The starting design is a 76-residue minibinder of three helices, set against a bacterial mandelate racemase/muconate lactonizing enzyme C-terminal domain-containing protein. None of the binders described here has been made or assayed, and both structures and outcomes are computed.

Target sequence: MKITNVRLIAFNRPPPGAASDFAIKNTGDTLIDLLTKYVAVRIETDEGVSGETLSLGGGVGMAYYIESTVKPYLIGKNPLHREAIWQGMWHYNRFWLSPVTMIGVIDTALWDLYGKLTNQPVAQILGLYRDKLPTYASSMTKPTRGEFVEEALRYKERGFHGYKVHAIGDPEADIDICTRIRAAVGDAYALMIDVVSGYDQAQAMRVGRALEELGFLWYEEPLREYDVHGYKMLCDKLDIPIAGVEVNEGSMYTTPEYIVTRAVDIVRSCVGFKAGIGQVKKTAGMAEAFGMNCELHTNGNPVLDAANLAVAASIKNTSFFEQLVPERLFNFGVEKFIEIDADGYAHVPAGPGLGMKIDWDYVGRYAVAEM

Starting binder sequence: MSEREERRRRFDAARRELQAAAKELYNKSETEEEKEFVSFGFSIFINYINSLFNSGEDIDELLELINEATEYIRSL

A model of the two together, with the target as the first chain:
């Protein structure tokens, strides 16, 4: 079996509503591109089996990286040699100077291909520990504090097992938000906060102590990802678990420093930022061996998040599926979305591969380039 | 007040004014879809300016960016 082609369609989904004009005006096109510009990827073989995925943003720029570097590398390779292909991409990327997310995207398509070839879900190939996970609602940062409370209550009523606040980045406001949500949802409901590196060390300590009093389940990314000493200090001084390593460069190869030194209590990982399904599975195994959870995060599209769900379903040391809300902003480009049932469980898709079918009519409608 | 403390004070004040403008737009929005779109744009922009502040961006340039955004939101 040989790879014969890598089909690429760069497409621009419509921005989700009037807020896109706000973002475009004030950030230029850069941040809205992250949420609107994608590549649909199909890896084709000489045996009529294909693997499909969506990129982690990037649009035409990501398509050109794939076309000029990894596509020539992939042609003629045996797609069953996934680890050899991955190691080659990792080695050559020192010279390709391409985003690490390109490697993750290609790896997910190769896993989808193998699952289709063998007529099995990828989660089953990885070794199922479970076939569904409890879901938490992962907020967007809200303009008013009351909106966080309203959203948390709404998703609790829908059966979601927890709620994660994306912080404003102002400690006093963030503590007040967390206090109000805790009061509204009760003492037993799982609450988390993700600061997206918004604090300095003194602010991170102040907020962390308040979160301990509020019984938060974890405290995610309070500092920049490279501040290993700051993370170590927080882990040493706070009882609330510190979650991190989500966006650190180097995939699984830079995670051991945080694990061994206990500069994190919970390891974050995903197939997009950490260069694929195989690497995330290895990262979760490392965390497990050290008695730590690996809580996977979302990549914000249904195909990559089906890949994240497949890995999460195959490991013991994770607690949730992360669903960015409102869901309709992140559900696009496929025929059927990940099912979250009335009891708040995300179900591993039953179909072969990733269990996702790219809606090629949708992709074609918004296509801006094909390669 | 140190230069670092003054820089933070100015940023915090401008960020609060941005939040107030976004809240005004959110509250005058008539549908859940409109409110979600206001929240989406605010979420992107707040993370962007926090990142610029934490990376040491020049405070006068950063305040100009934030004040332009605040003015634009209030024009909607």
């Amino acid at each position: 079996m040989k790879i014969t082609n890598v089909r690429l369609i760069a497409f621009n989904r419509p921005p989700p509503g009037a807020a896109s004009d706000f973002a475009i005006k004030n950030t230029g096109d850069t941040l809205i591109d992250l949420l609107t510009k994608y590549v649909a990827v199909r890896i084709e073989t000489d045996e009529g089996v294909s693997g499909e995925t969506l990129s982690l943003g990037g649009g035409v720029g990501m398509a050109y990286y794939i076309e000029s570097t990894v596509k020539p590398y992939l042609i003629g390779k045996n797609p069953l040699h996934r680890e050899a292909i991955w190691q080659g991409m990792w080695h050559y990327n020192r010279f390709w100077l391409s985003p690490v997310t390109m490697i993750g995207v290609i790896d997910t398509a190769l896993w989808d291909l193998y699952g289709k070839l063998t007529n099995q879900p990828v989660a089953q190939i990885l070794g199922l520990y479970r076939d569904k996970l409890p879901t938490y609602a992962s907020s967007m940062t809200k303009p008013t504090r009351g909106e966080f409370v309203e959203e948390a209550l709404r998703y609790k009523e829908r059966g979601f097992h927890g709620y994660k606040v994306h912080a404003i980045g102002d400690p006093e406001a963030d503590i007040d938000i967390c206090t109000r949500i805790r009061a509204a949802v009760g003492d037993a409901y799982a609450l988390m906060i993700d600061v997206v590196s918004g604090y300095d060390q003194a602010q991170a300590m102040r907020v962390g102590r308040a979160l301990e009093e509020l019984g938060f389940l974890w405290y995610e990314e309070p500092l920049r990802e490279y501040d290993v000493h700051g993370y170590k200090m927080l882990c040493d001084k706070l009882d609330i678990p510190i979650a991190g390593v989500e966006v650190n460069e180097g995939s699984m190869y830079t995670t051991p420093e945080y694990i061994v030194t206990r500069a994190v209590d919970i390891v974050r990982s995903c197939v997009g930022f950490k260069a694929g399904i195989g690497q995330v599975k290895k990262t979760a195994g490392m965390a497990e061996a050290f008695g730590m959870n690996c809580e996977l995060h979302t990549n914000g599209n249904p195909v990559l998040d089906a890949a994240n769900l497949a890995v999460a379903a195959s490991i013991k040391n994770t607690s949730f599926f992360e669903q960015l809300v409102p869901e309709r902003l992140f559900n696009f480009g496929v025929e059927k979305f990940i099912e979250i049932d009335a009891d708040g469980y995300a179900h591993v898709p039953a179909g072969p591969g990733l269990g996702m079918k790219i809606d090629w009519d949708y992709v074609g409608r918004y296509a801006v380039a094909e390669m | 007040m140190s230069e670092r403390e003054e820089r933070r004070r100015r940023f915090d004040a401008a960020r609060r004014e941005l939040q107030a403008a976004a809240k005004e737009l959110y509250n005058k929005s008539e549908t859940e879809e409109e409110k979600e779109f206001v929240s989406f744009g605010f979420s992107i922009f707040i993370n962007y300016i926090n990142s610029l502040f934490n990376s040491g961006e020049d405070i006068d340039e950063l305040l100009e960016l934030i004040n332009e955004a605040t003015e634009y939101i209030r024009s909607l």

The binder's second helix supplies most of the interface, placing its Phe40 against target Ile32, Leu35, Met140 and Leu329. The first helix follows the target loops around Pro143 and Gly169, and the third rests beside target Phe22 and Asn26.

The first variant is F37M+G41I+E68D. Binder Phe37 lies against target Pro16, Gly17, Ala19, Arg328 and Leu329, while Gly41 and Glu68 only graze the target. These swaps may leave the binder about as potent as before, and they are not kept. Met37 retains only target Pro16, but Ile41 settles against target Ala19 and Phe22, so gained packing may offset lost packing.

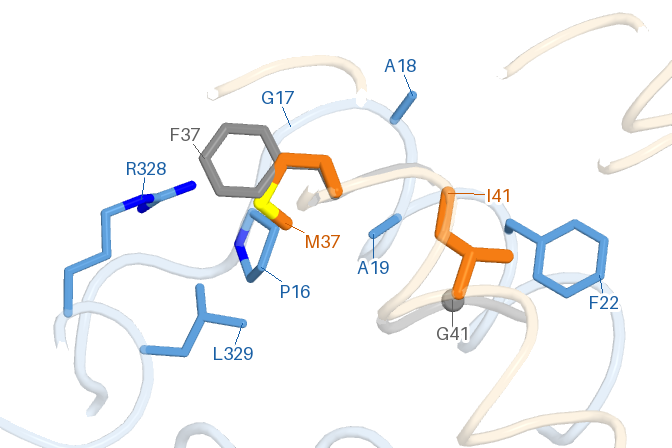
F37M and G41I, with old side chains in gray, new ones in orange, and target residues including Pro16, Ala19 and Phe22 in blue. These views use one predicted model apiece and draw its polar contacts as dashes; only those that persist from model to model count as bonds in the text.

R15M+E33D+F37P replaces binder Phe37 along with Arg15, which hydrogen-bonds to the backbone of target Gly169, and Glu33, which touches target Arg328. With these swaps, the binder is expected to bind less tightly. No reliable pose emerges, although proline, lacking a backbone NH, could well distort the second helix.

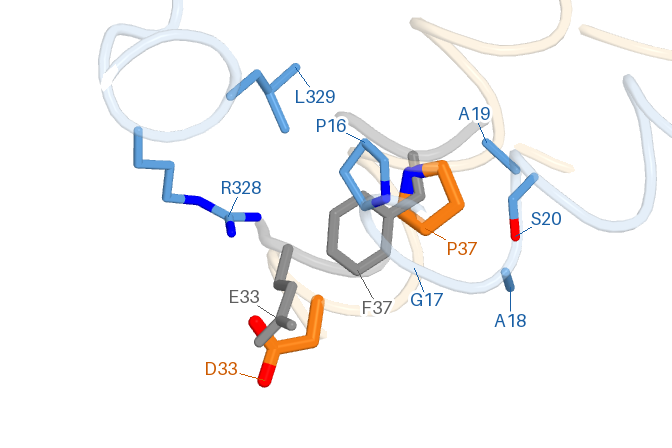
F37P and E33D laid onto the earlier design's pose, near target Pro16, Ala19 and Arg328.

In A22L+E36Q+A69E, the outgoing Ala22 touches target Pro143, Glu36 forms a salt bridge with target Arg328, and the Ala69 backbone hydrogen-bonds to target Asn26. Swapped into the starting design, the combination is predicted to impair binding. The new contacts are uncertain, but crowding by leucine and loss of the charge pair are both plausible causes.

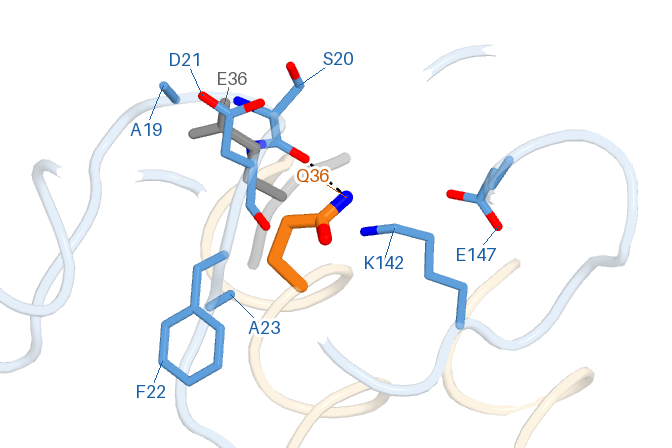
E36Q, shown with target Ala19, Phe22, Lys142 and Glu147.

R8S+F42Y+S43L alters binder Arg8, salt-bridged to target Asp200; Phe42, lying along target Thr141 to Pro143; and Ser43, hydrogen-bonded to the backbone of target Thr141. These swaps may render the binder less potent. The variant cannot be placed with confidence, though leucine may fit poorly where a small polar side chain meets the loop.

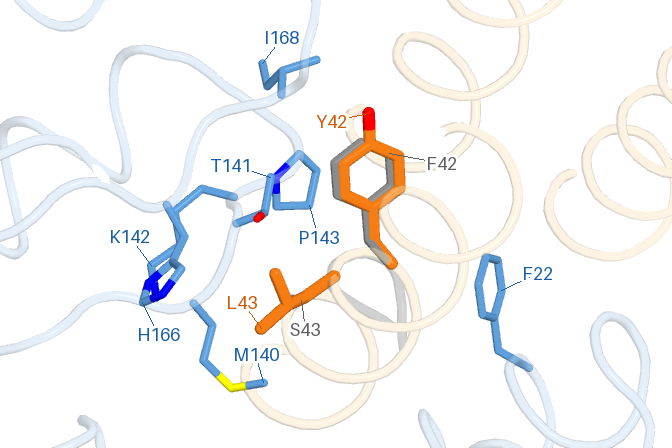
F42Y and S43L laid onto the earlier design's pose, beside target Met140 to Pro143.

A22L+F45L changes binder Ala22, next to target Pro143, and Phe45, which covers target Phe22, Asn26 and Thr27. With this pair, binding is expected to be weaker, so the starting design stands. Again the pose is unresolved. Both variants bearing Leu22 fare poorly, which suggests limited room, but neither isolates that swap.

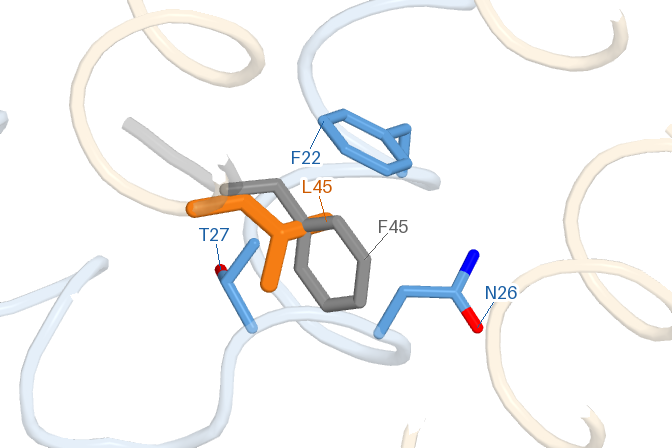
F45L beside target Phe22, Asn26 and Thr27.

In Y26W+N27H+Y72Q, the original Tyr26 touches target Pro143 and hydrogen-bonds to target Glu147, Asn27 has no lasting contact, and Tyr72 leans on target Asp21, Phe22 and Lys25. Introduced together, the swaps are predicted to boost binding greatly, making this the best design so far. Trp26 spans target Pro143, Thr144 and Glu147, His27 brushes target Thr144, and Gln72 only skims target Lys25 and Asn26. The broad indole probably covers the loop more fully, although the three swaps share the credit.

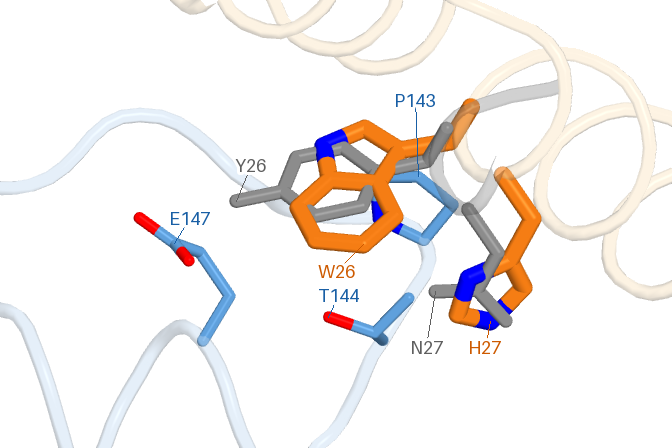
Y26W and N27H beside target Pro143, Thr144 and Glu147.

F37E+S39N+A69T is made on this new background, where binder Phe37 touches target Pro16 and Leu329, Ser39 grazes target Thr141 to Pro143, and Ala69 just reaches target Asn26. The swaps may render the binder more potent, and all three are carried forward. Glu37 lies along target Pro16 and Gly17 and hydrogen-bonds to the backbone of target Ala19, while Asn39 meets target Lys142 and Thr69 meets target Asn26. A carboxylate plausibly suits the start of this target helix, where backbone NH groups lack their usual partners. Binder Trp26 meanwhile loses contact with target Pro143.

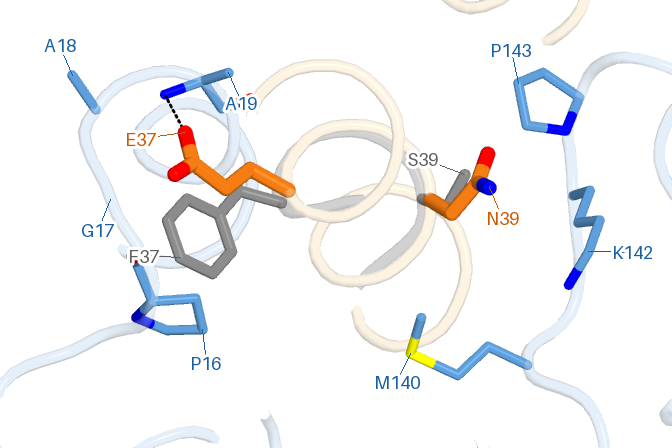
F37E and S39N near target Pro16, Ala19 and Lys142.

W26H+E36Y+L65S replaces binder Trp26, resting on target Thr144 and Glu147; Glu36, paired with target Arg328; and Leu65, at the edge of target Asn26. With these swaps, the binder is expected to bind far less tightly. His26 hydrogen-bonds to target Glu147 but leaves Thr144, and Tyr36 spreads over target Pro16, Met140, Pro326 and Arg328 without a salt bridge. The new contacts apparently cannot replace the indole and the original charge pair, even though binder Glu33 now pairs with target Arg328. Serine may also destabilize the third helix.

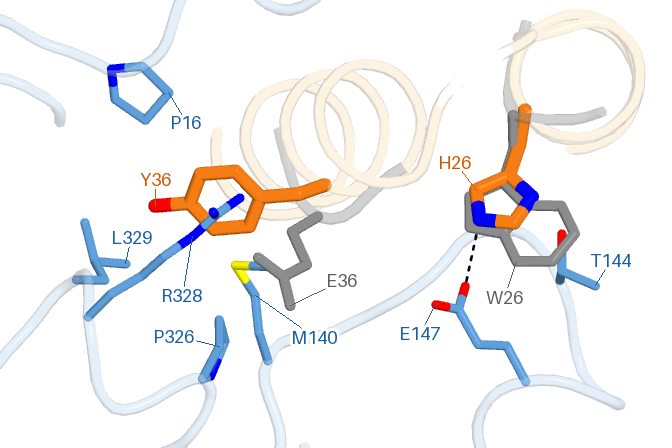
E36Y and W26H near target Thr144, Glu147, Pro326 and Arg328.

In R15E+A22G, the outgoing Arg15 bonds to the backbone of target Gly169 and touches Asp170, and binder Ala22 sits on target Pro143. Swapped into the best design so far, the pair is predicted to impair binding. Both new residues scarcely reach the target. Glutamate cannot donate the backbone hydrogen bond and is probably repelled by target Asp170, while glycine may loosen the helix.

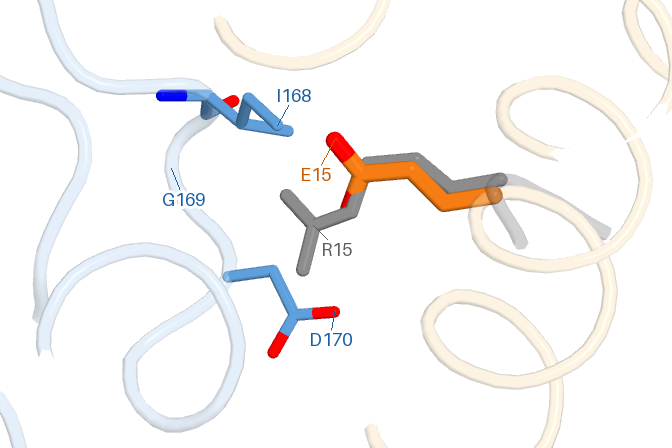
R15E beside target Ile168, Gly169 and Asp170.

Q19T+K23E changes binder Gln19, here hydrogen-bonded to the backbone of target Pro143, and Lys23, which touches target Thr144. The pair may make the binder more potent, and it joins the best design so far. Thr19 touches target Pro143 without the hydrogen bond, Glu23 covers target Pro143 and Thr144, and binder Thr69 gains a hydrogen bond to target Asn26. A closer fit to the loop is possible, but the contacts explain the gain only partly.

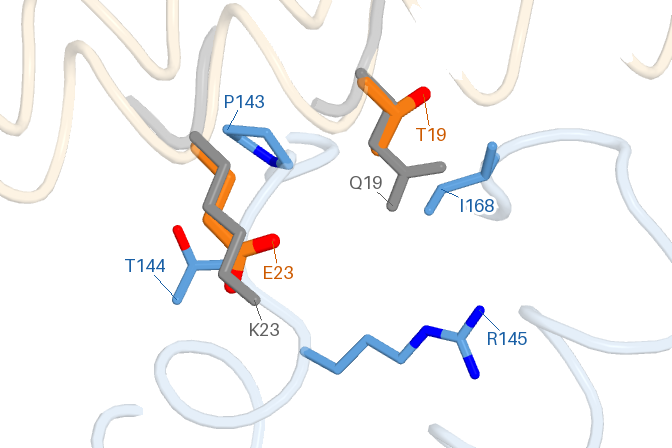
Q19T and K23E near target Pro143, Thr144 and Arg145.

R15S+V38A again replaces binder Arg15 at target Gly169 and Asp170, together with Val38, which only brushes target Ala19 and Phe22. With these swaps, the binder is expected to bind less tightly. Ser15 makes no lasting contact, and Ala38 remains peripheral. Since a neutral replacement also accompanies a loss, arginine's reach and hydrogen bonding probably matter in themselves.

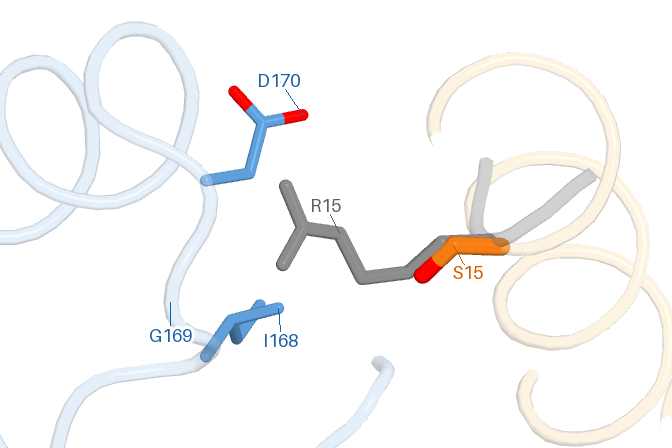
R15S beside target Ile168, Gly169 and Asp170.

In D12K+S43Q+I73V, binder Asp12 has no stable partner, Ser43 bonds to the backbone of target Thr141, and Ile73 touches target Phe22. Placed in the best design so far, the swaps are predicted to weaken binding. Yet Gln43 and Val73 keep those contacts, and Lys12 adds a salt bridge to target Glu172. The cause may be indirect, as binder Leu25 leaves target Phe22 and binder Thr69 loses its hydrogen bond to target Asn26.

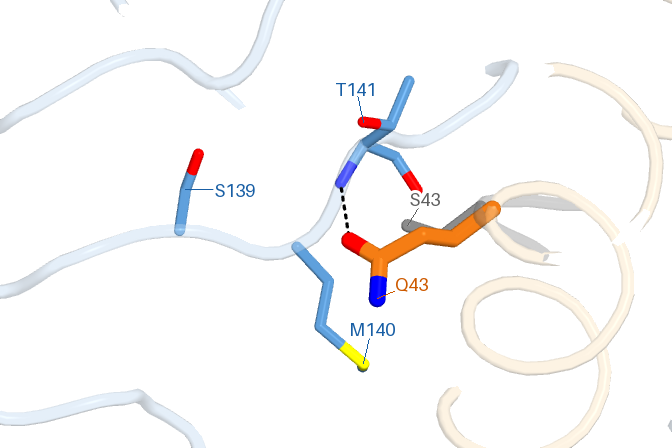
S43Q beside target Ser139, Met140 and Thr141.

W26F+E34A+N54S alters binder Trp26, on target Thr144 and Glu147; Glu34, grazing target Ala19; and Asn54, hydrogen-bonded to the backbone of target Gly198. These swaps may leave the binder less potent. Phe26 keeps only target Glu147, Ala34 stays marginal, and Ser54 falls out of contact. Both the smaller ring and the shorter polar side chain probably lack reach.

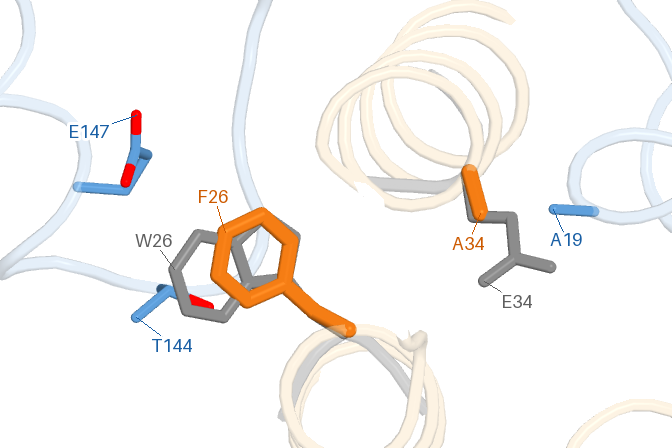
W26F and E34A near target Ala19, Thr144 and Glu147.

A22Q+L25M+F40I replaces binder Ala22 at target Pro143, Leu25 at target Phe22, and Phe40 among target Pro16, Ile32, Leu35, Met140 and Leu329. With this combination, weaker binding is expected. Gln22 still touches target Pro143, but Met25 disengages and Ile40 misses target Ile32 and Leu35. Isoleucine likely leaves this hydrophobic site partly unfilled.

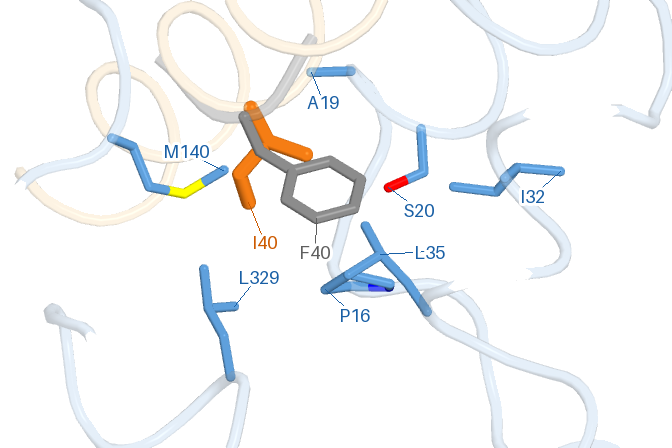
F40I among target Pro16, Ile32, Leu35, Met140 and Leu329.

In E23W+E37Y, the outgoing Glu23 covers target Pro143 and Thr144, and Glu37 bonds to the backbone of target Ala19. Swapped into the best design so far, the two aromatics are predicted to impair binding. Each touches the same residues as its predecessor, but Tyr37 lacks the hydrogen bond, suggesting that a well-placed acceptor is worth more here than bulk.

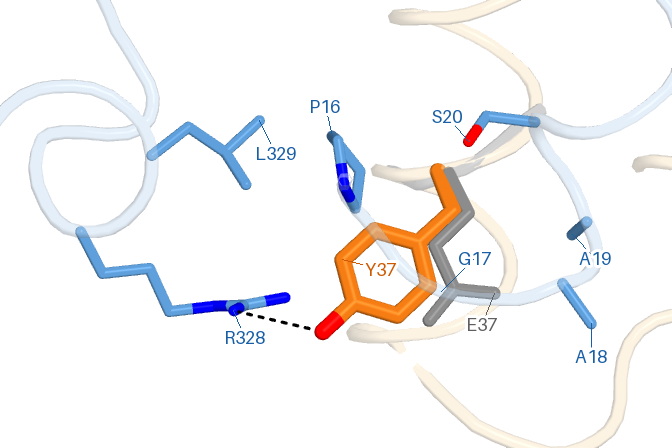
E37Y near target Pro16, Gly17 and Ala19.

G41A+I46L+Q72L changes binder Gly41, which skims target Ser20, Phe22 and Ala23; Ile46, set against target Thr141 and Ile168; and Gln72, by now hydrogen-bonded to target Asn26. The swaps may render the binder less potent. Ala41 meets target Ala19 and Phe22, Leu46 keeps the same partners, and Leu72 trades its hydrogen bond for contact with target Phe22. Binder Glu37 also loses its backbone bond, so the added packing may not repay the polar losses.

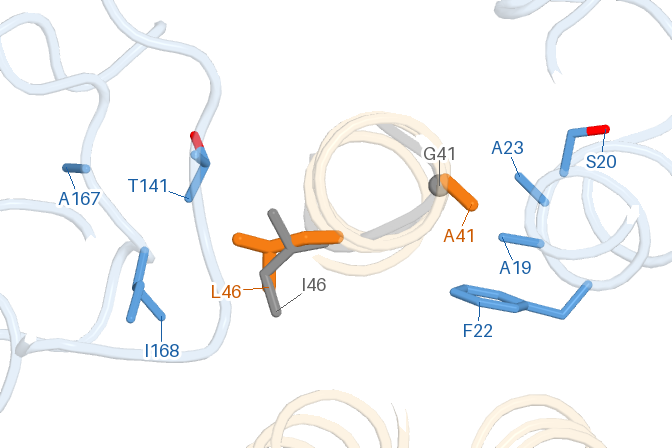
I46L and G41A near target Ala19, Phe22, Thr141 and Ile168.

The best design overall carries Q19T+K23E+Y26W+N27H+F37E+S39N+A69T+Y72Q. It is predicted to bind far better than the starting design, with a confidently modelled interface.

Final binder sequence: MSEREERRRRFDAARRELTAAAEELWHKSETEEEKEEVNFGFSIFINYINSLFNSGEDIDELLELINETTEQIRSL

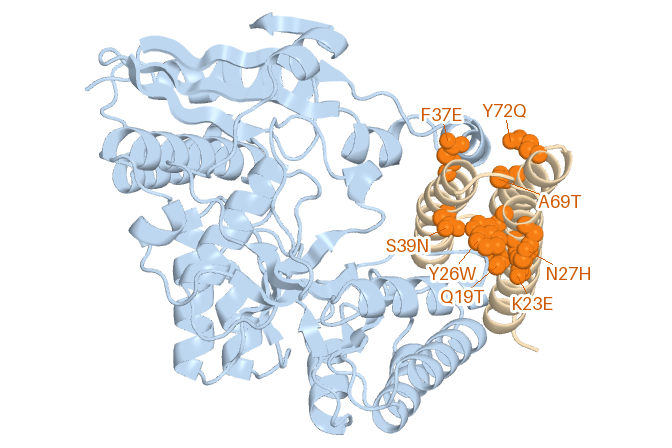
The whole final complex, with the target in pale blue, the binder in pale orange, and side chains that differ from the start as orange spheres.

The predictions favor a hydrophobic center surrounded by well-placed polar groups, though every preference is inferred from swaps made in combination. On the binder's second helix, they favor a large aromatic at 40, filling the site by target Ile32 and Leu35, and glutamates at 36 and 37 for target Arg328 and the Ala19 backbone. Serine at 43 and asparagine at 54 supply further bonds to the target backbone. On the first helix, they favor arginine at 15 for target Gly169, tryptophan at 26 for target Thr144 and Glu147, and binder Thr19, Ala22 and Glu23 around target Pro143. On the third, polar Thr69 and Gln72 suit target Asn26.

The same predictions argue against proline in the second helix, smaller side chains at binder positions 15, 26 or 40, larger ones at 43, and either glycine or added bulk at 22. They also disfavor giving up the salt bridge at 36 or the hydrogen bonds at 37 and 72 in exchange for more hydrophobic contact.